# Side-chain changes in a minibinder against an HxlR family regulator

The target was an HxlR family transcriptional regulator from Actinomycetes.

Target sequence: MAEVRTARTNVRANVKRVPGPCSHWDDLDADFIREVLDLVGDKWSVLIIGTLADGPTRYSELADAIPGISQRMLTLTLKQLRRMGLVDRTAYAEVPPRVEYSLTELGGSLLSTVLALAAWSADHHGEIRRHQAAFDTDG

Starting binder: PASLEDYEEAAEFLLAAIKEEEDDDEVIDAFEALFDAIQRSDSPEVRERVSDLLDKLEKIPNVKKKFPAHYGAVAAYRQ

Predicted structure:
Amino acid sequence: MAEVRTARTNVRANVKRVPGPCSHWDDLDADFIREVLDLVGDKWSVLIIGTLADGPTRYSELADAIPGISQRMLTLTLKQLRRMGLVDRTAYAEVPPRVEYSLTELGGSLLSTVLALAAWSADHHGEIRRHQAAFDTDG
Amino acid sequence: PASLEDYEEAAEFLLAAIKEEEDDDEVIDAFEALFDAIQRSDSPEVRERVSDLLDKLEKIPNVKKKFPAHYGAVAAYRQ
């Protein structure tokens, strides 16, 4: 009771900043949420996170595992994932050189959300494709 | 051939990363991809292209100084 009342009191003190539908998020919350949604909506980020779910992976192996990704796009996307603390990079002092990427604990916590989105897409893409074809044909 | 195309993509990416003054991590990633492509390719054409790449890298200031181990590994392959 006291903890619940304290939490409500804190929420009331910040009424103007209480989260709601996307149109009602405060500026800080909206910017951060948008950044995460942009990440989850980016196919390269999703594919990289999914590939790293199997463990630490070499840079060259990521490039091979993700069809169609250019080295420039792979490098850019990995940099964004590192900037958000979702992915770690380790360069080994070896000859020839070896670089590995891995999910952080935070990146791992996002993995279930990424996999759920991928699963939904796999379950429904055929139906969506049929709707797309019908729309394009009926034009 | 496919192995030569893999080498050429990796070499072009490395040179672009260096010329665009990308951060050191990106240059090191480019070297890693280059070495992977070299190891997957074993052709006289790739060996000649590695020698040409080294000539280009020697003309770019600070590459050998900033990435001595990576440069040295490519140079060892020239033989």
């Amino acid at each position: 009771m006291a903890e619940v009342r304290t939490a409500r009191t804190n929420v009331r003190a910040n009424v103007k900043r209480v989260p709601g539908p996307c149109s009602h998020w405060d500026d800080l919350d909206a910017d951060f949420i948008r950044e995460v949604l942009d990440l989850v909506g980016d196919k390269w980020s999703v594919l990289i996170i999914g590939t790293l779910a199997d463990g630490p992976t070499r840079y060259s192996e990521l490039a091979d595992a993700i069809p169609g990704i250019s080295q420039r796009m792979l490098t850019l996307t990995l940099k964004q994932l590192r900037r958000m603390g979702l992915v770690d990079r380790t360069a080994y002092a070896e000859v020839p050189p070896r670089v590995e990427y891995s999910l952080t604990e935070l990146g791992g916590s996002l993995l279930s959300t990424v996999l759920a989105l991928a699963a939904w897409s796999a379950d429904h893409h055929g139906e969506i494709r049929r709707h797309q074809a019908a729309f394009d044909t009926d034009g | 051939p496919a192995s030569l195309e893999d080498y050429e993509e990796a070499a072009e990416f490395l040179l672009a990363a260096i010329k665009e003054e990308e951060d050191d991590d990106e240059v090191i990633d480019a070297f890693e991809a280059l070495f992977d492509a070299i190891q997957r390719s074993d052709s006289p054409e790739v060996r000649e292209r590695v020698s040409d790449l080294l000539d280009k890298l020697e003309k770019i200031p600070n590459v050998k100084k900033k990435f001595p181990a990576h440069y040295g590994a490519v140079a060892a392959y020239r033989q």

All structures and outcomes here were computed rather than measured, so each statement about binding is a prediction drawn from a modeled interface.

## The start of helix 2 and the interface edges

Trial 1 applied D25->Y/E26->Q to the starting design, the first parent. Binder D25 had formed salt bridges with target R82 and R89, also resting against R89 and making a backbone hydrogen bond to it. Binder E26 had lain against target T75 and paired with K79.

The predicted effect was strongly negative, and the variant could not be placed reliably on the target. Removing negative charge opposite a basic patch was the likely cause, though the trial did not separate the changes.

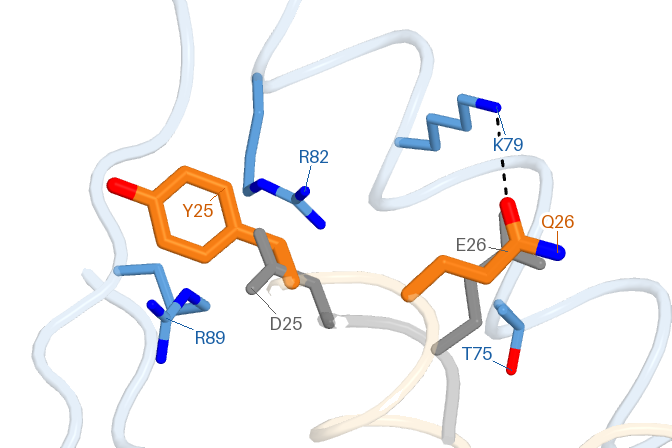
D25->Y/E26->Q near target T75, K79, R82 and R89, with old side chains in gray, new ones in orange and target residues in blue. These views use one predicted model apiece and draw its polar contacts as dashes; the text follows the consensus of the predictions, so the two can differ.

Trial 2 made A69->R in helix 4, where the alanine had no consistent contact with the target. This variant came out ahead in the prediction and became the parent. The arginine lay against target A93, and binder R40, in helix 2, gained a salt bridge with target D64. The longer side chain probably helped by reaching a loop that alanine could not, although the distant salt bridge may also have contributed.

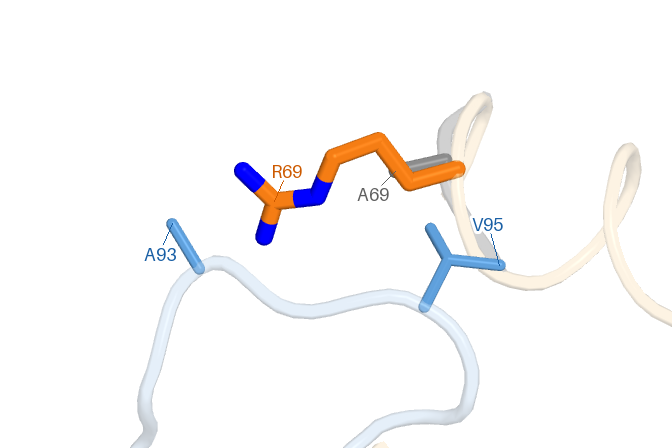
A69->R beside target A93 and V95.

Trial 3 combined F35->V/I60->Y. Binder F35 had rested on target P96 and P97, while I60, in a binder loop, had no lasting target contact. The variant was expected to be a much weaker binder than the parent.

V35 reached only P97, the new tyrosine found no steady partner, and binder E32 lost a hydrogen bond to target S60. Aromatic rings sit well against prolines, so valine may have covered this loop too poorly. An effect of the tyrosine on the binder's fold could not be excluded.

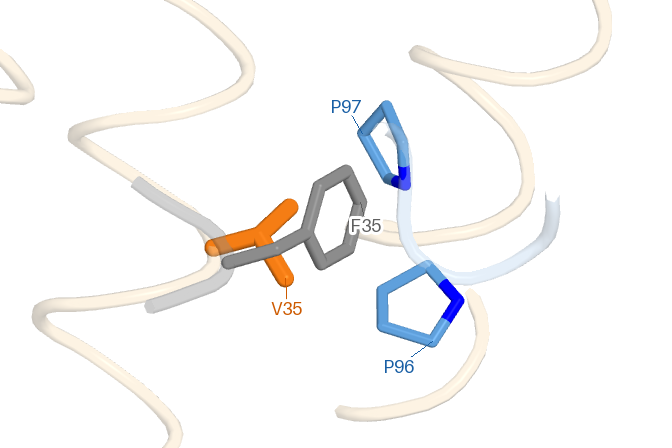
F35->V beside target P96 and P97.

Trial 4 was A10->S in helix 1, where the alanine had only grazed target Q71. The prediction was essentially unchanged, and the parent was kept. Serine did form a hydrogen bond to Q71, but an exposed bond of this kind may be worth little more than the bonds to water that it replaces.

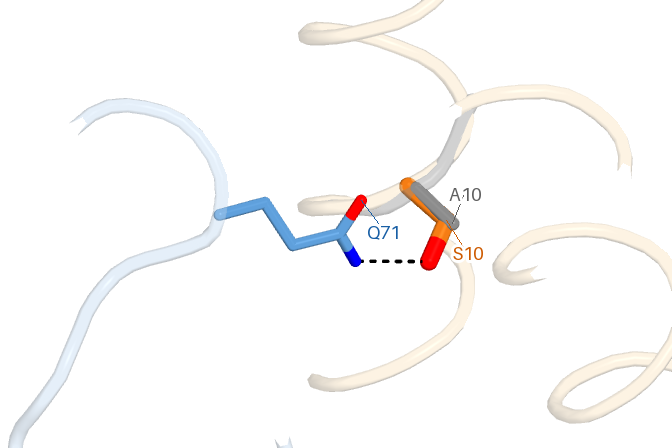
A10->S beside target Q71.

## The face of helix 2

Trial 5 made D25->H alone, replacing the aspartate that bridged target R82 and R89. It came out far behind in the prediction, with no dependable binding arrangement. Histidine is bulkier and mostly neutral, so it probably could not satisfy the arginines as a carboxylate did. A change at this position could therefore have been enough to explain trial 1.

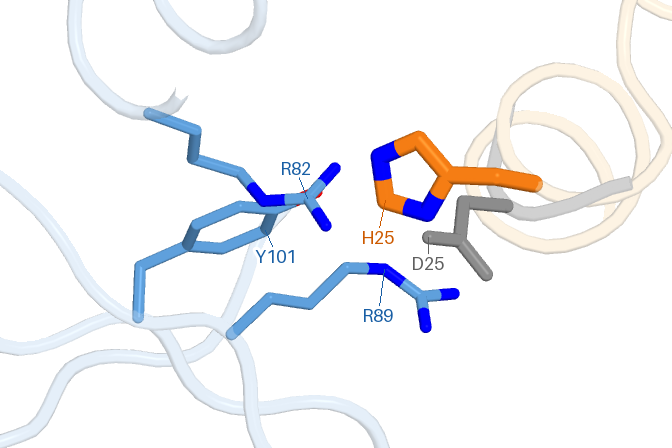
D25->H with target R82, R89 and Y101.

Trial 6 paired A33->G/K56->E. The methyl group of binder A33 had sat against target Y59, whereas K56, in helix 3, had no regular contact with the target. The predicted effect was large and negative, and the binder's position became uncertain. Glycine both removes the methyl group and tends to loosen a helix, which may have unsettled the binding face. The charge reversal at position 56 may have shared the blame.

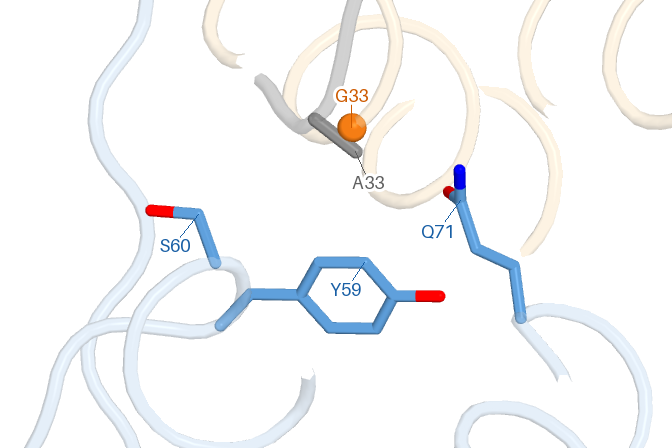
A33->G near target Y59, S60 and Q71.

Trial 7 tested D29->N. Binder D29 had nestled against target Y59 and Y101, with a hydrogen bond to Y101 and a salt bridge to R89. The variant was expected to be a far weaker binder, and no convincing complex emerged. Asparagine has nearly the shape of aspartate and can still form hydrogen bonds, so the result pointed to a need for the charged carboxylate itself.

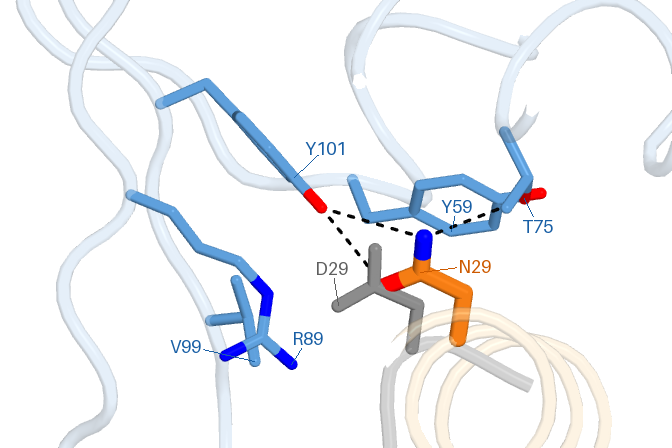
D29->N among target Y59, R89, V99 and Y101.

Trial 8 introduced E26->L/D29->L, replacing the binder acids that had paired with target K79 and R89, respectively. The design fell far behind the parent in the prediction and had no well-defined placement. Leucine might in principle suit the nearby target tyrosines, but it offers nothing to a lysine or arginine charge. Given trial 7, the loss of D29 could have sufficed, leaving the cost at position 26 unknown.

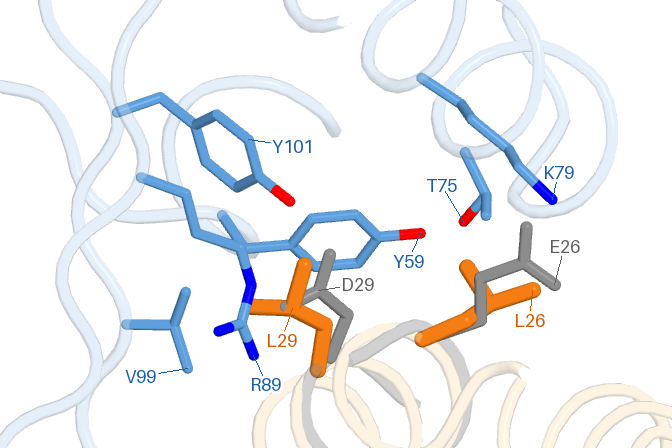
E26->L/D29->L laid onto the parent's pose, with target Y59, T75, K79, R89 and Y101.

Trial 9 made E32->M. Binder E32 had formed a salt bridge with target R58, hydrogen-bonded to the backbone and side chain of S60, and leaned on R98 and V99. The predicted effect was sharply negative, leaving no trustworthy model of the complex. Methionine has similar reach but cannot replace those polar interactions, which suggested that length alone was insufficient here.

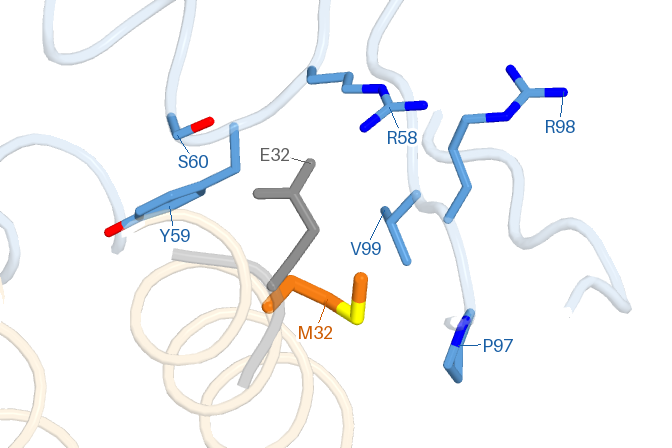
E32->M with target R58, S60, R98 and V99.

Trial 10 combined D29->F/Q39->V. Binder D29 had engaged target Y59, R89 and Y101, while Q39 had only brushed target P96. The result was expected to be a much weaker binder, and its docking was unresolved. A ring near the target tyrosines apparently did not make up for the missing carboxylate, although the valine's share was not isolated.

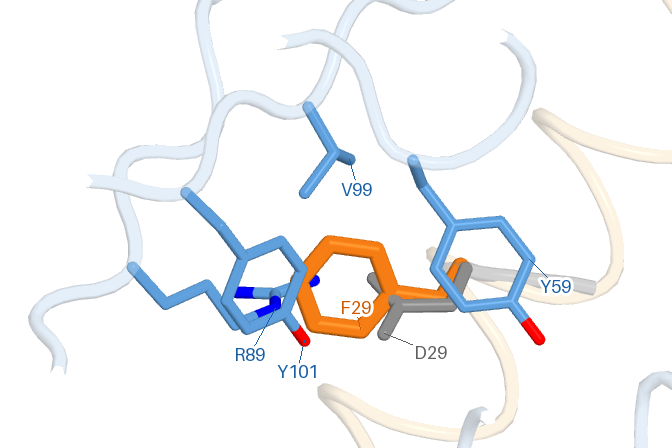
D29->F superimposed on the parent's pose, near target Y59, R89, V99 and Y101.

Trial 11 tried A33->Y, at the alanine that touched target Y59. It came out about level in the prediction and was not carried forward. The tyrosine kept the Y59 contact and spread across target S60, A63 and Q71. There was evidently room for a large side chain, but the contacts did not explain why the added surface brought no gain.

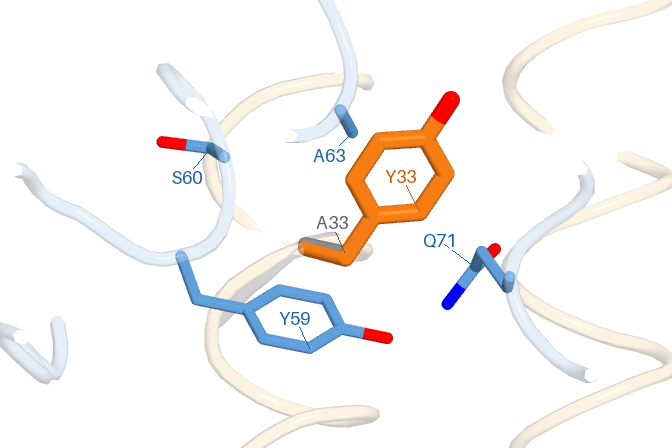
A33->Y with target Y59, S60, A63 and Q71.

Trial 12 made E32->V, replacing the glutamate that held target R58 and S60. The predicted effect was strongly negative. Valine only skimmed target P97 and V99. Binder D25 also lost its backbone hydrogen bond to target R89, and D29 lost its packing against target Y101.

Binder D36 gained a hydrogen bond to target S60 and no longer sat close to the like charge of D64, but this did not compensate. Together with trial 9, the result suggested that the polar contacts of E32 helped seat the whole helix.

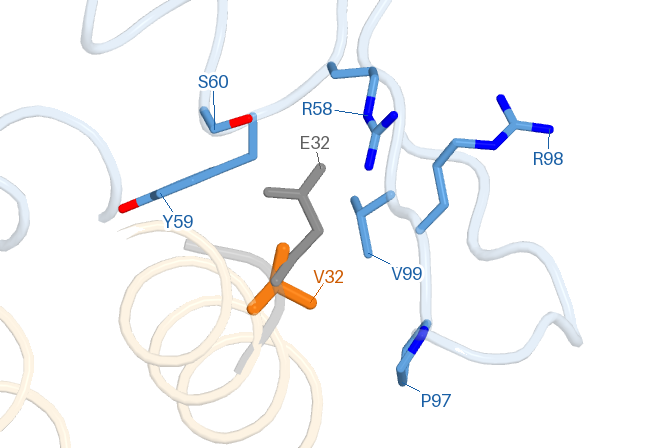
E32->V near target R58, S60, P97 and V99.

Trial 13 was D29->Y, at the aspartate lying against target Y59 and Y101 and paired with R89. The variant came out far behind in the prediction, without a credible bound position. Tyrosine offers a hydroxyl for hydrogen bonding, but it is uncharged and was probably too large for the site as well.

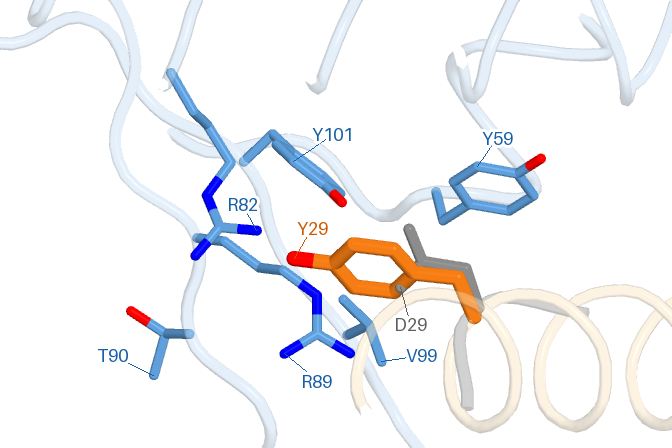
D29->Y laid onto the parent's pose, with target Y59, R82, R89 and Y101.

Trial 14 joined F13->W/D29->H. Binder F13, in helix 1, had covered target Q71, R72 and T75, and D29 had occupied its site by target R89 and the tyrosines. A far weaker binder was expected, and the model did not settle on a reliable complex. Every other replacement of D29 had fared similarly, so the lost carboxylate was the simplest explanation, and little could be learned about the tryptophan.

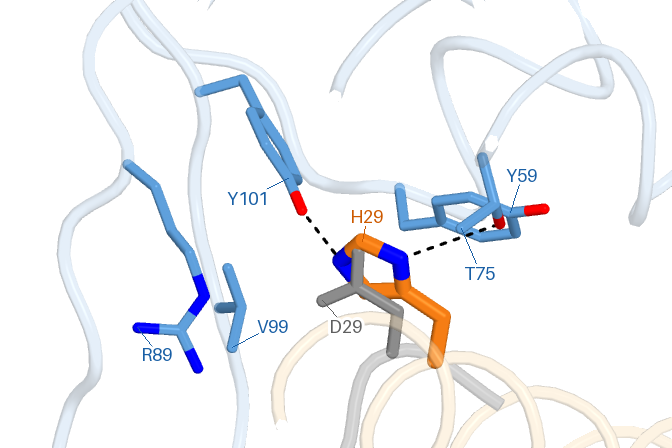
D29->H among target Y59, T75, R89 and Y101.

## Around helix 2 and the target's proline loop

Trial 15 made A10->K/R40->K. Binder A10 had been in marginal contact with target Q71, and R40 had formed a salt bridge with target D64. The predicted effect was positive, and both changes joined A69->R in the new parent.

K10 lay against Q71, while K40 preserved the bridge to D64. The longer reach at position 10 was a plausible source of the gain, but lysine might also have suited D64 better, and neither change was tested alone.

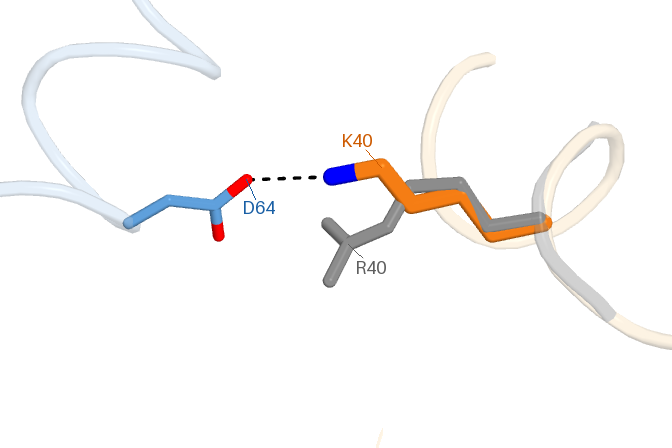
R40->K opposite target D64.

Trial 16 combined E22->A/F35->W. Binder E22 had been a loop residue without a stable target partner, and F35 had lain across target P96 and P97. The predicted effect was roughly neutral, so the parent stayed.

A22 likewise found no partner, W35 rested on P96 alone, and binder E32 lost contact with target R98. Set beside trial 3, this was consistent with a preference for an aromatic ring at position 35, though both trials included a second change.

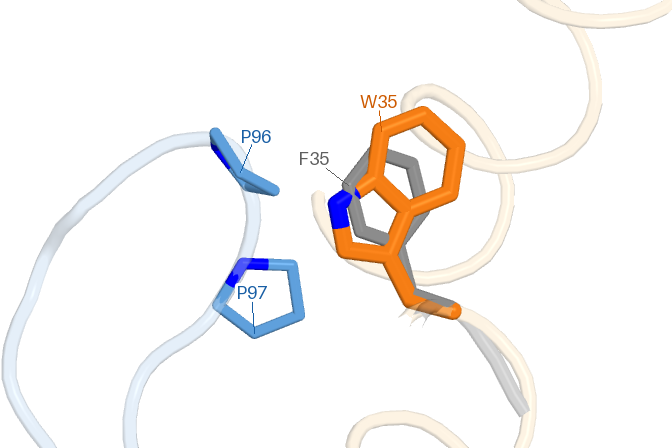
F35->W beside target P96 and P97.

Trial 17 was E48->D in helix 3, at a position with no persistent target contact. The variant was expected to bind about as well as the parent and was not kept. Aspartate made no steady contact either, and keeping the same charge away from the interface presumably disturbed little.

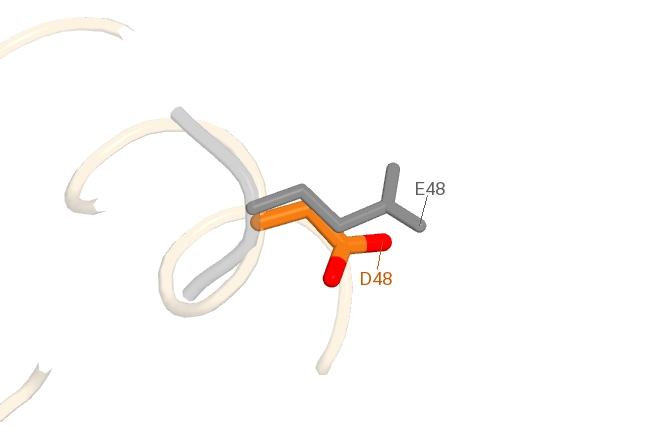
E48->D, with no target residue near enough to be drawn.

Trial 18 paired E9->I/I28->P. Both binder residues had made only glancing contacts, E9 with target Q71 and I28 with target R89 and V99. The design came out far behind in the prediction.

I9 still grazed Q71, and P28 grazed R89. Elsewhere, binder A73 gained contact with target P96, but D25 lost its backbone hydrogen bond to target R89, E26 its salt bridge to K79, and E32 its contact with R98. Proline lacks the backbone NH that a helix relies on, so it probably distorted helix 2 amid these acids, although E9->I could also have contributed.

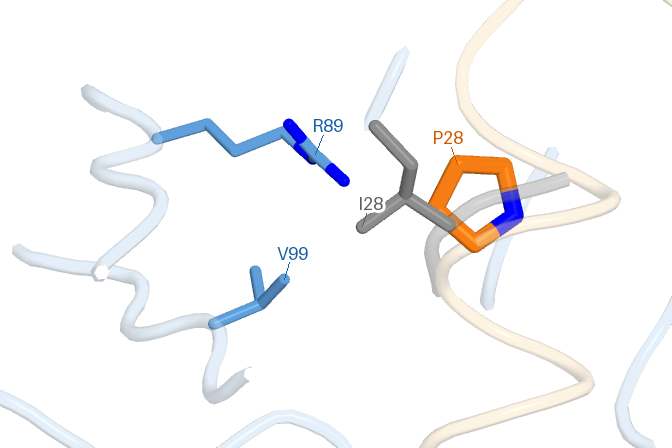
I28->P near target R89 and V99.

Trial 19 made A33->N/H70->W. Binder A33 had touched target Y59, and H70, in helix 4, had touched target P97. The variant was expected to be a stronger binder and became the parent.

N33 contacted target Y59 and S60, W70 spanned P96 and P97, and binder R69 now lay against P97 too. In exchange, binder K10 lost its packing on target Q71, and E32 its packing on R98 and V99. Fuller coverage of the prolines by the indole ring was a reasonable explanation, but the asparagine may have contributed as well.

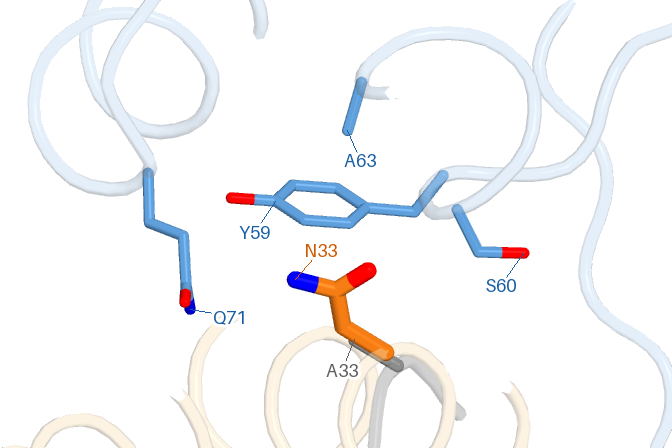
A33->N with target Y59, S60, A63 and Q71.

## The interface as a whole

The best design came from trial 19 and carried A10->K/A33->N/R40->K/A69->R/H70->W. It came out far ahead of the starting design in the prediction, with a confidently modeled interface.

Final binder: PASLEDYEEKAEFLLAAIKEEEDDDEVIDAFENLFDAIQKSDSPEVRERVSDLLDKLEKIPNVKKKFPRWYGAVAAYRQ

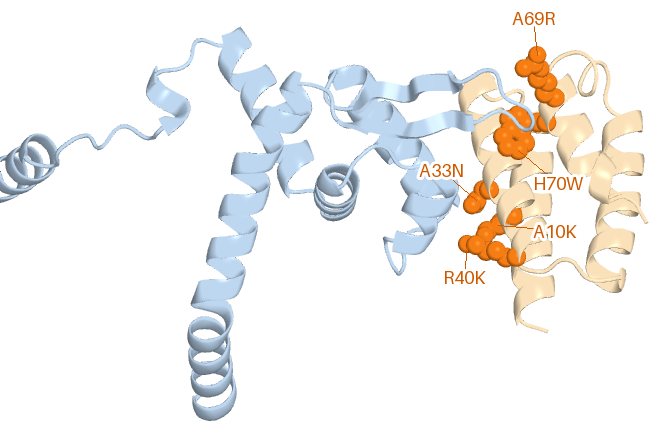
The final complex, with the target in pale blue, the binder in pale orange and side chains that differ from the start as orange spheres.

Above all, the predictions favored an acidic face on binder helix 2: D25 against target R82 and R89, D29 against R89, Y59 and Y101, and E32 against R58 and S60. Replacing any one of these alone had a large negative predicted effect, even with a change as mild as D29->N. Binder D23 and E26 paired with target K79, and F13 covered Q71 and R72, though their individual worth was not isolated.

Around that core, the favored designs had a positive side chain at binder position 40 facing target D64, aromatic rings at 35 and 70 by target P96 and P97, and an arginine at 69 reaching the same loop. Binder position 33 accepted alanine, tyrosine or asparagine, and position 10 was also tolerant. The predictions argued against uncharged replacements for the central acids and, less certainly because the changes came in pairs, against glycine or proline within helix 2 and a small side chain at position 35.